The target is an HTH LytTR-type domain-containing protein from Spirosomataceae.

Target sequence: MHKLRKNEPNEIIYLKADSNYTIFEFTNGEKDISGFTLKHHQEKPELKGFLRVNRAYLLNPKYIDRIIKQDSTFDIRLSDGTKTKVSRRRLQTIIPRAEKYSLFG

Starting antibody Fv, with heavy (HC) and light (LC) chains each numbered sequentially: VH: QVQLVQSGAEVKKPGSSVKVSCKSSGGSDNVEYMSWVRQAPGQGLDWMGGISFIFGGTAYAQKFQGRVTISADIFSNTAYMELNSLTSEDTAVYFCARLERDGDNYFMDVWGQGTTVTVSS VL: QSALTQPPAVSGTPGQRVTISCSGSDSLLGVSDVNWYQQFPGTAPKLLIYSNNNRPSVVPDRFSGSKSGTSASLAISGLQSEDEAEYYCAALDPSLKIFVFGGGTQLTVL

A model of the two together, with the target as the first chain:
Amino acid sequence: MHKLRKNEPNEIIYLKADSNYTIFEFTNGEKDISGFTLKHHQEKPELKGFLRVNRAYLLNPKYIDRIIKQDSTFDIRLSDGTKTKVSRRRLQTIIPRAEKYSLFG
Amino acid sequence: QVQLVQSGAEVKKPGSSVKVSCKSSGGSDNVEYMSWVRQAPGQGLDWMGGISFIFGGTAYAQKFQGRVTISADIFSNTAYMELNSLTSEDTAVYFCARLERDGDNYFMDVWGQGTTVTVSS
Amino acid sequence: QSALTQPPAVSGTPGQRVTISCSGSDSLLGVSDVNWYQQFPGTAPKLLIYSNNNRPSVVPDRFSGSKSGTSASLAISGLQSEDEAEYYCAALDPSLKIFVFGGGTQLTVL
């Protein structure tokens, strides 16, 4: 089990489900691998405020760079250039939780 | 390619309110941030406030705090500015402008055509 | 609220170089970049220069910007009659999260 240090959540860009593992992506380009599911990590108090945008991604809203409207979905682009999709319905549920990270937040 | 189209001119009585719309069209990316700027006759540009389309956060210039409400709908690509308790000093052209960024800097790269609001007794 | 100061008027003759100054406080121009806007009578402003010295591709290269300390300058070389307009500097106040415009400078081409 990966043990998070104090202030380490601020350095996580996202968690990604990959086969049987969860991958942590950090701002410094490092990765870490956990044998626990993305859902398990999502429930941790240290990751409260991270946004589950689809089955594969749990995002730190601090590192959302841009949200790009497509026809029926949205692309979320992160500070490291990573893109992932979110449905319109799912986006509506996560917007209120991310407001404080805007320019005017 | 992006265009901002504002609602039409308004004539209002003192004490009433006005709500101006600004619709974005023609771009590949969503508008992230919108500003509202007004210009009274013969005067300069006066920043009123702004909003994040995605996250909903707002900021207002102190001069307008408490009288202005800015809102947005990402799904219709439309922002709104409502100004309450109008006086003749609120007679002006009201512009919306898209904010873009370059590093830590933000700037107004696309402007709407302006909406004339006339407040007369 | 922070302020940006511009001369109210500047004039020049065709072919000459003119400059428009913009000054502000340490807490505004000491920490933030300057943007410049051009406005013709009866029209909306247009972006002219962003981030002190960057020019959008549609803007002629005779327009240039600079910033040193708490002072910024817009320069127009090879002045043309169509450059007659109002010019505004602007900056973000990062502590208040508001934008500040200068008072504007009317450029007259003689």

All structures and outcomes here are model predictions, untested by experiment.

## Round 1: HC 54 and 59

HC Ile54Thr + Ala59Leu is predicted to improve binding over the starting design. In CDR-H2, Ile54 lies against target Ile67, whereas the smaller, polar threonine meets target Lys69. Leu59 keeps alanine's contact with target Phe104 and also reaches the neighboring Leu103. The binder shifts, gaining some hydrogen bonds to the target backbone and losing others, so neither substitution can take the credit alone. This variant becomes the template, the design on which further substitutions are made.

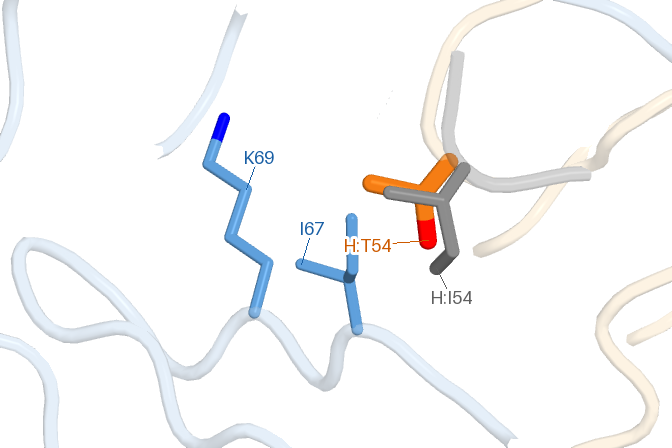
HC Ile54Thr near target Ile67 and Lys69, with the old binder laid onto the new pose (old side chain gray, new orange, target blue). Only one of the repeated predictions is pictured each time, with dashes for its possible hydrogen bonds; a bond that most other predictions lack is treated as absent in the text.

## Round 2: HC 32, 59 and 101

With HC Glu32Asp + Leu59Ala + Arg101Lys, computed binding goes up. Residue 32 in CDR-H1 only grazes the target in either form. Restoring Ala59 gives up target Leu103 but keeps Phe104, suggesting that leucine's extra reach is dispensable. In CDR-H3, Arg101 hydrogen-bonds to the backbone of target Pro61, Ile64 and Tyr101, while lysine uses that of Lys62 and Ile64. HC Tyr33 also regains a hydrogen bond to the target Leu103 backbone. All three substitutions carry forward.

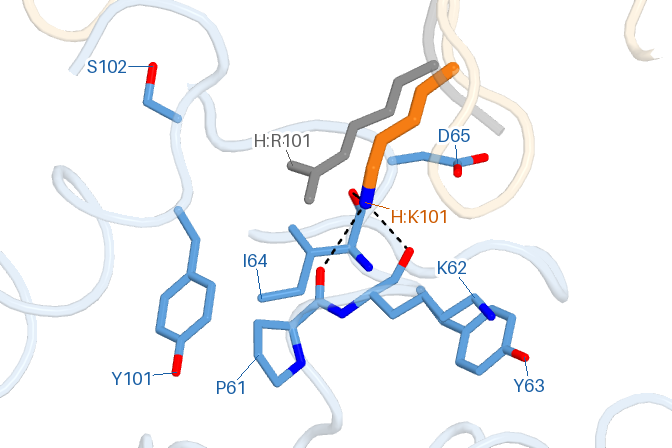
HC Arg101Lys with target Pro61 through Asp65, Tyr101 and Ser102.

## Round 3: HC 98 and 104

HC Arg98Trp + Asp104Glu ranks worse than the template. Arg98 in CDR-H3 sits close to target Arg66, a pairing of positive charges, and tryptophan replaces it with a neutral ring resting against that arginine. HC residue 104 only brushes target Lys62 before and after. Relieving repulsion would ordinarily help, so the contacts do not explain this result. The template is unchanged.

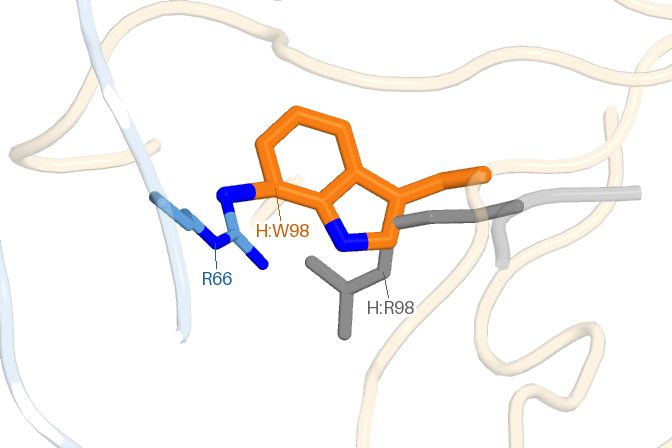
HC Arg98Trp beside target Arg66.

## Round 4: HC 54 and 55

HC Thr54Leu + Phe55Arg is expected to reduce affinity sharply. In the template, Thr54 hydrogen-bonds to the target Ile67 backbone and touches target Phe74; leucine does neither. Phe55 occupies a largely nonpolar patch that includes target Ile67, Ile95 and Ala98. Arginine loses those isoleucines and makes backbone hydrogen bonds instead. The pose shifts, and HC Lys101 loses its own backbone bonds. Placing a charge on this patch and removing the threonine hydroxyl may both be costly. Neither is kept.

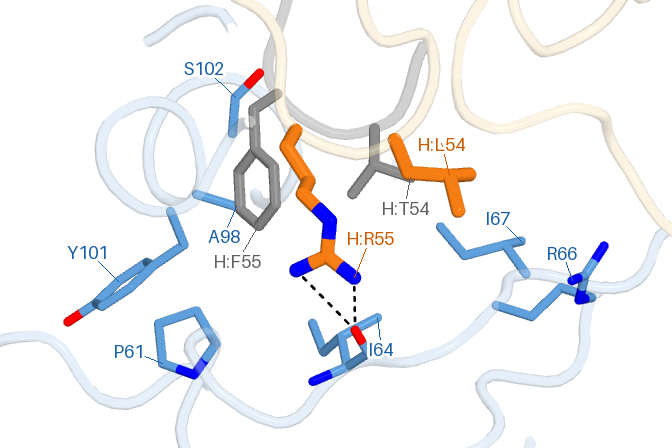
HC Thr54Leu + Phe55Arg near target Ile64, Ile67, Ala98 and Ser102, with the old binder laid onto the new pose.

## Round 5: HC 33, 51 and 57

Computed binding goes down steeply with HC Tyr33Asp + Ile51Leu + Gly57His. The variant cannot be placed reliably on the target, so only the old contacts offer clues. Tyr33 in CDR-H1 covers target Leu103 and Phe104 while hydrogen-bonding to Ser102 and the Leu103 backbone. A short, charged aspartate is probably a poor partner for those hydrophobic side chains. HC Ile51 and Gly57 just skim target Phe104, although a bulky residue at 57 could also disturb CDR-H2. The template stays.

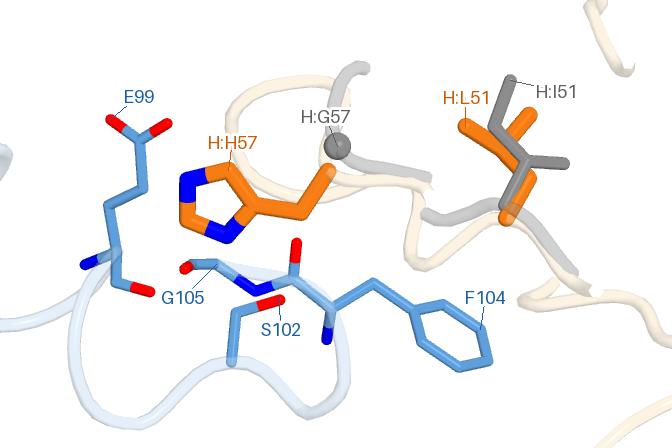
HC Ile51Leu + Gly57His, laid onto the template's pose, near target Glu99, Ser102, Phe104 and Gly105.

## Round 6: HC 54

HC Thr54Phe is predicted to impair binding. The ring reaches a hydrophobic cluster of target Ile64, Ile67, Leu91, Ile95 and Ala98, but gives up threonine's hydrogen bond to the Ile67 backbone. As the binder moves, HC Phe55 leaves target Ile67 and Glu99, and HC Asp29 loses its salt bridge to target Arg77. The added burial apparently fails to repay what is lost around it, so Thr54 remains.

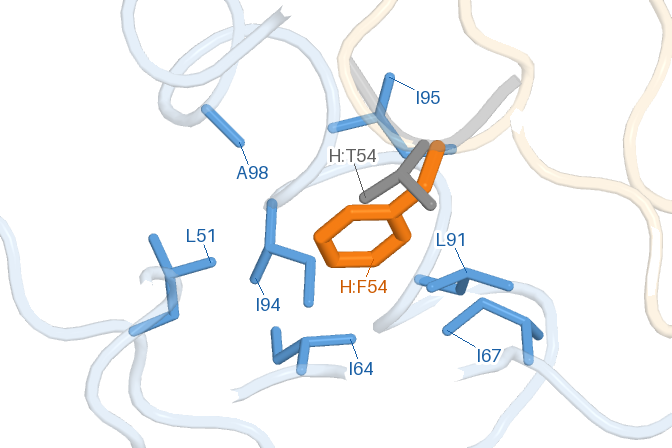
HC Thr54Phe among target Ile64, Ile67, Leu91, Ile95 and Ala98, with the old binder laid onto the new pose.

## Round 7: HC 52 and 57, LC 92

HC Ser52Phe + HC Gly57Ser + LC Leu92Trp ranks far worse and is dropped. No dependable complex emerges. In the template, HC Ser52 and Gly57 lie at the edge of target Phe104, while Leu92 in CDR-L3 leans on target Leu103. The large new aromatic rings may crowd this stretch of the target, but their separate effects are unknown.

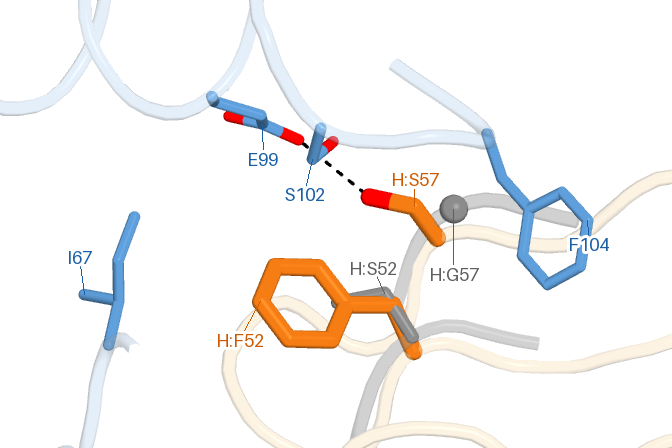
HC Ser52Phe + Gly57Ser with target Ile67, Glu99, Ser102 and Phe104.

## Round 8: HC 106

HC Tyr106Val is expected to reduce affinity. Both side chains at this CDR-H3 position contact target Leu103, but valine presumably covers it less fully than a broad ring does. Elsewhere, HC Phe55 loses target Ala98, and HC Lys101 loses its hydrogen bond to the target Lys62 backbone. The template keeps its tyrosine.

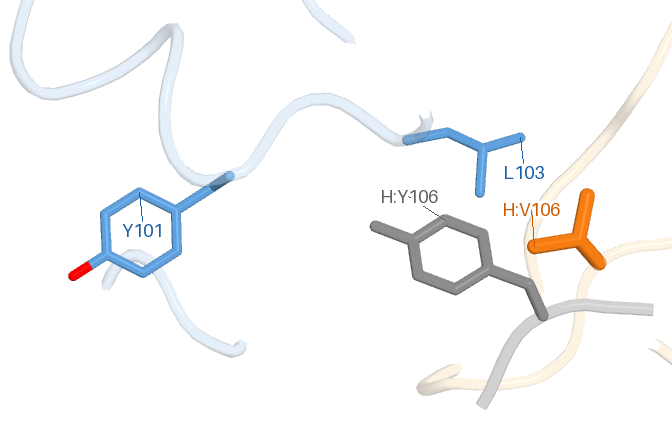
HC Tyr106Val beside target Tyr101 and Leu103.

## Round 9: HC 54 and 59

HC Thr54Glu + Ala59Phe is predicted to impair binding severely, and the model settles on no trustworthy pose. Glutamate would bring a charge next to target Ile67 and Phe74, and it cannot donate a hydrogen bond as threonine can. Phenylalanine may be too bulky beside target Phe104, even though leucine fits there in round 1. Either could be responsible, and both are discarded.

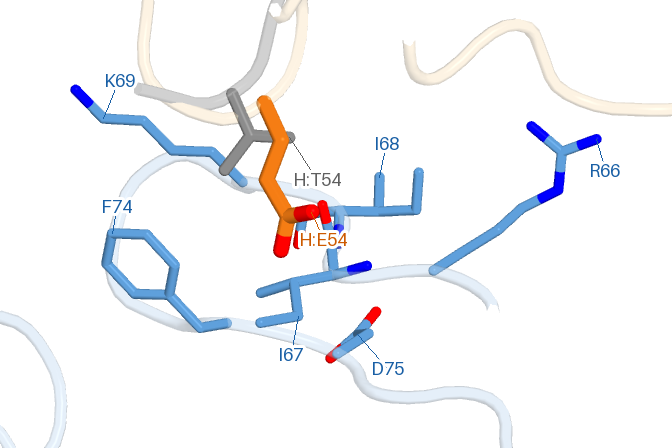
HC Thr54Glu, laid onto the template's pose, near target Ile67, Lys69, Phe74 and Asp75.

## Round 10: HC 29 and LC 99

With HC Asp29Leu + LC Phe99Val, computed binding goes down. Asp29 in CDR-H1 forms a salt bridge with target Arg77, and Phe99 in CDR-L3 rests against target Leu103. Neither replacement holds a consistent contact, plausibly because leucine lacks the charge and valine the reach. HC Phe55 also slips off target Ala98. The template stands.

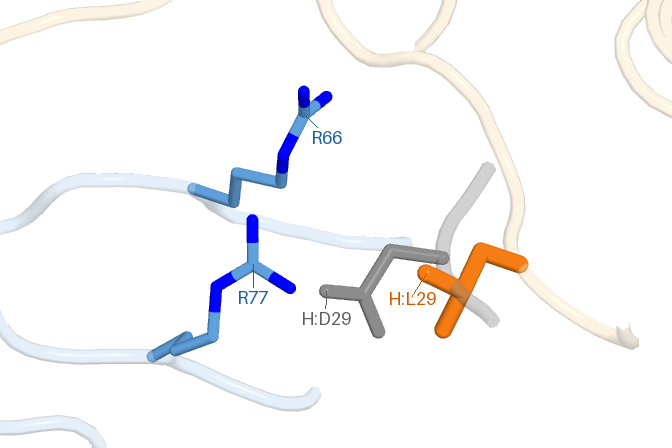
HC Asp29Leu near target Arg66 and Arg77.

## Round 11: HC 103

HC Gly103Ala is expected to enhance affinity. Glycine at this CDR-H3 position has no lasting contact with the target, whereas alanine nestles against target Lys62. The added methyl group supplies a little surface and may also restrain the loop. Because it is the only substitution, the gain can be assigned to it, and it joins the template.

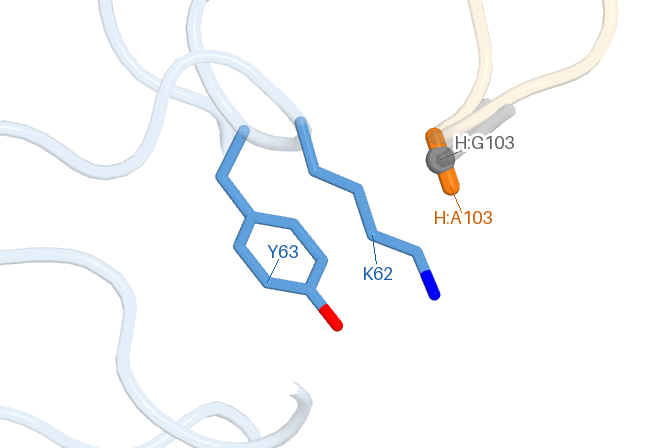
HC Gly103Ala beside target Lys62 and Tyr63.

## Round 12: HC 29

HC Asp29Arg ranks far worse. In the current template, Asp29 forms salt bridges with target Arg66 and Arg77. The incoming arginine still touches Arg66, but now holds a positive charge close to both, and HC Asp32 loses contact with target Ile68. Turning attraction into repulsion is the likely cause, consistent with the milder setback when this position becomes neutral in round 10. Asp29 is retained.

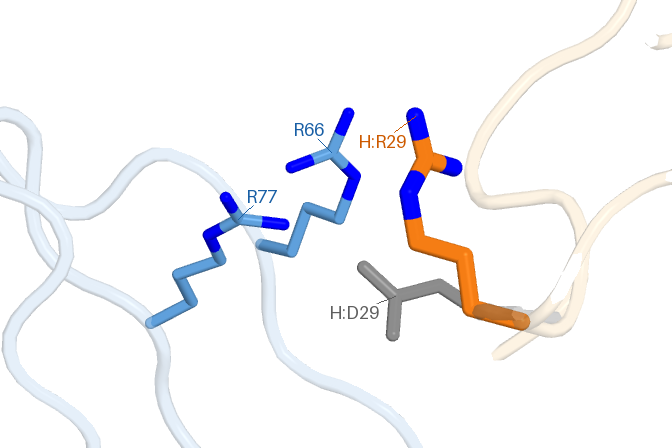
HC Asp29Arg with target Arg66 and Arg77.

## Round 13: HC 57 and LC 92

Computed binding goes down sharply for HC Gly57Met + LC Leu92Val, whose placement on the target is uncertain. A long methionine may not fit where glycine skirts target Phe104, and the shorter valine may weaken the light chain's contact with target Leu103. Without a reliable structure, both ideas remain conjecture. Neither substitution carries forward.

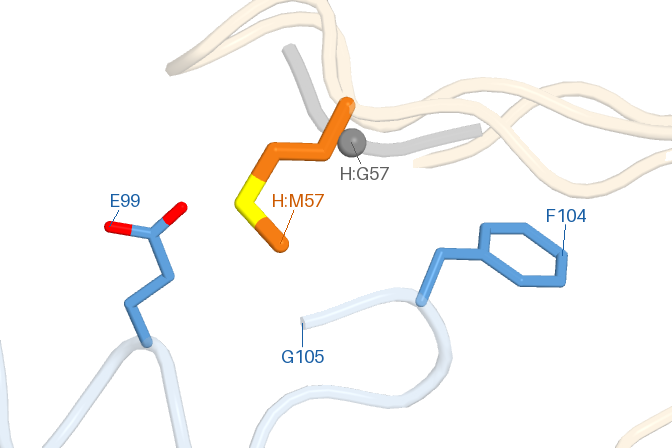
HC Gly57Met, laid onto the template's pose, near target Glu99, Phe104 and Gly105.

## Round 14: HC 33, 99 and 103

HC Tyr33Phe + Leu99Phe + Ala103Leu is expected to reduce affinity greatly, again without a credible pose. Phe33 lacks the hydroxyl with which tyrosine bonds to the target Leu103 backbone. In CDR-H3, Leu99 already meets target Phe104 and Ala103 meets target Lys62, so enlarging them could overfill occupied space. These possible causes cannot be separated, and the template is unchanged.

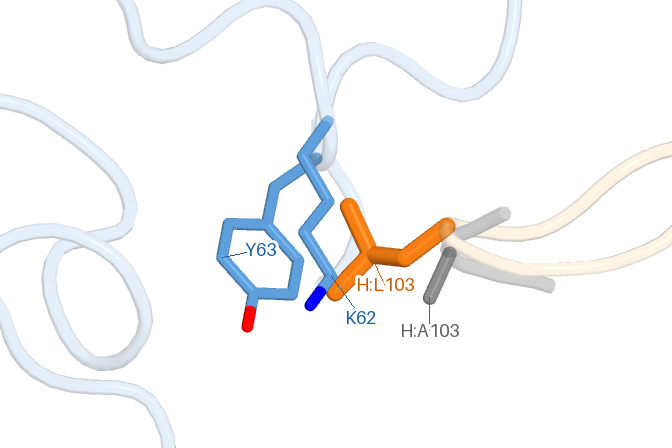
HC Ala103Leu, laid onto the template's pose, beside target Lys62 and Tyr63.

## Round 15: HC 33 and 98

HC Tyr33His + Arg98Asp is predicted to improve binding. Histidine keeps a ring against target Leu103 and Phe104, and hydrogen-bonds to target Ser102 in place of the Leu103 backbone. Asp98 converts the like-charge encounter with target Arg66 into a salt bridge. HC Asp29 gives up its own bridge to that arginine and settles against target Arg77, while HC Thr54 gains a hydrogen bond to the target Lys69 backbone. Better charge matching is a plausible explanation, though histidine may contribute too. Both enter the template.

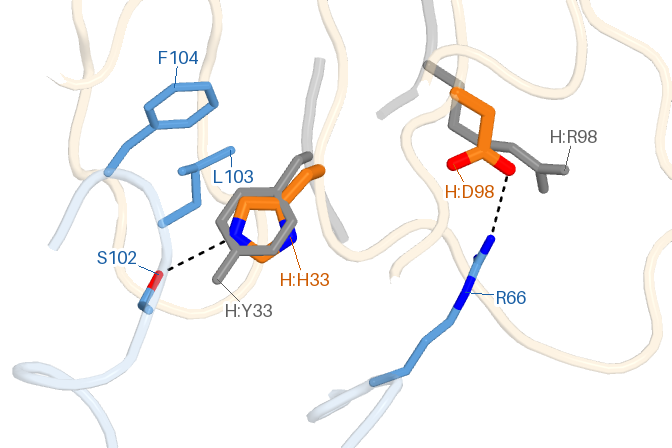
HC Tyr33His + Arg98Asp with target Arg66, Ser102, Leu103 and Phe104.

## Round 16: HC 57 and 98

HC Gly57Ser + Asp98Glu leaves computed binding about the same. Ser57 hydrogen-bonds to target Glu99 and touches target Phe104, while Glu98 preserves the salt bridge to target Arg66. HC Lys101 loses contact with target Asp65. Either acid seems acceptable at 98, and serine's apparent fit at 57 points suspicion in round 7 toward the aromatic substitutions. With no clear gain, the template stays.

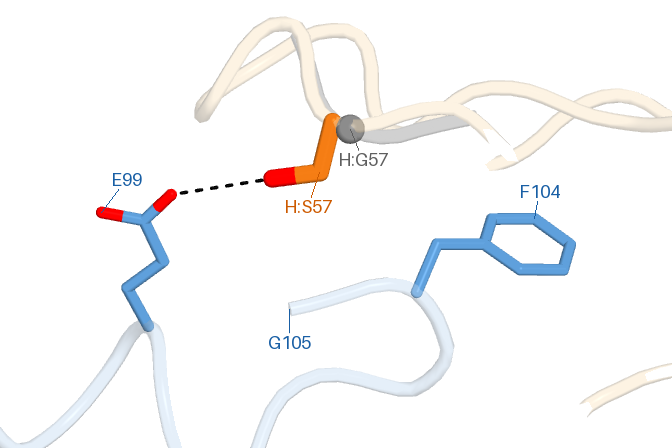
HC Gly57Ser near target Glu99, Phe104 and Gly105.

## The final design

The best design is the round 15 template, which ranks far better than the start and has a confidently predicted interface. It carries HC Glu32Asp + Tyr33His + Ile54Thr + Arg98Asp + Arg101Lys + Gly103Ala, with the LC unchanged.

Final sequence: VH: QVQLVQSGAEVKKPGSSVKVSCKSSGGSDNVDHMSWVRQAPGQGLDWMGGISFTFGGTAYAQKFQGRVTISADIFSNTAYMELNSLTSEDTAVYFCADLEKDADNYFMDVWGQGTTVTVSS VL: QSALTQPPAVSGTPGQRVTISCSGSDSLLGVSDVNWYQQFPGTAPKLLIYSNNNRPSVVPDRFSGSKSGTSASLAISGLQSEDEAEYYCAALDPSLKIFVFGGGTQLTVL

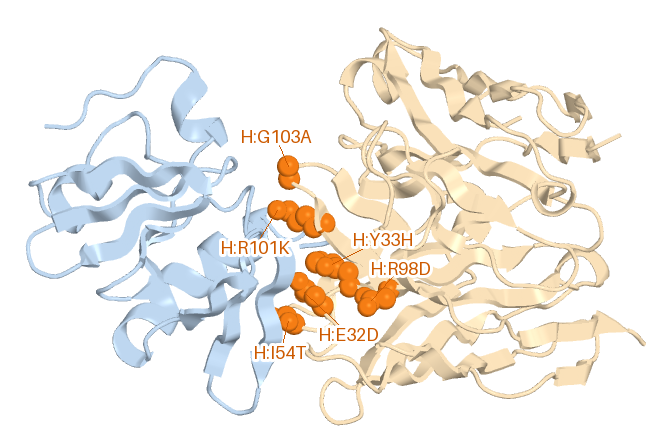
The final complex, with the target pale blue, the binder pale orange and side chains that differ from the start as orange spheres.

The predictions favor acidic side chains at HC 29, 98 and 100, facing the target's basic patch of Arg66, Arg77 and Lys83. Around target Leu103 and Phe104, they favor a hydrophobic lining of HC Trp47, Ala59, Leu99 and Tyr106 with LC Leu92 and Phe99, plus a ring that can hydrogen-bond at HC 33. Near target Ile67, they prefer a small hydrogen-bonding threonine at HC 54 beside a nonpolar phenylalanine at HC 55. Along target Pro61 to Ile64, HC Lys101 donates hydrogen bonds to the backbone, and a compact alanine at HC 103 meets target Lys62.

The clearest things to avoid, each seen in a single substitution, are a positive charge at HC 29, a large ring at HC 54 and shrinking HC Tyr106 to valine. Large replacements at HC 52, 57, 59 or 99, or at LC 92, also look risky, as do charges at HC 33, 54 or 55, although that evidence comes only from combined substitutions.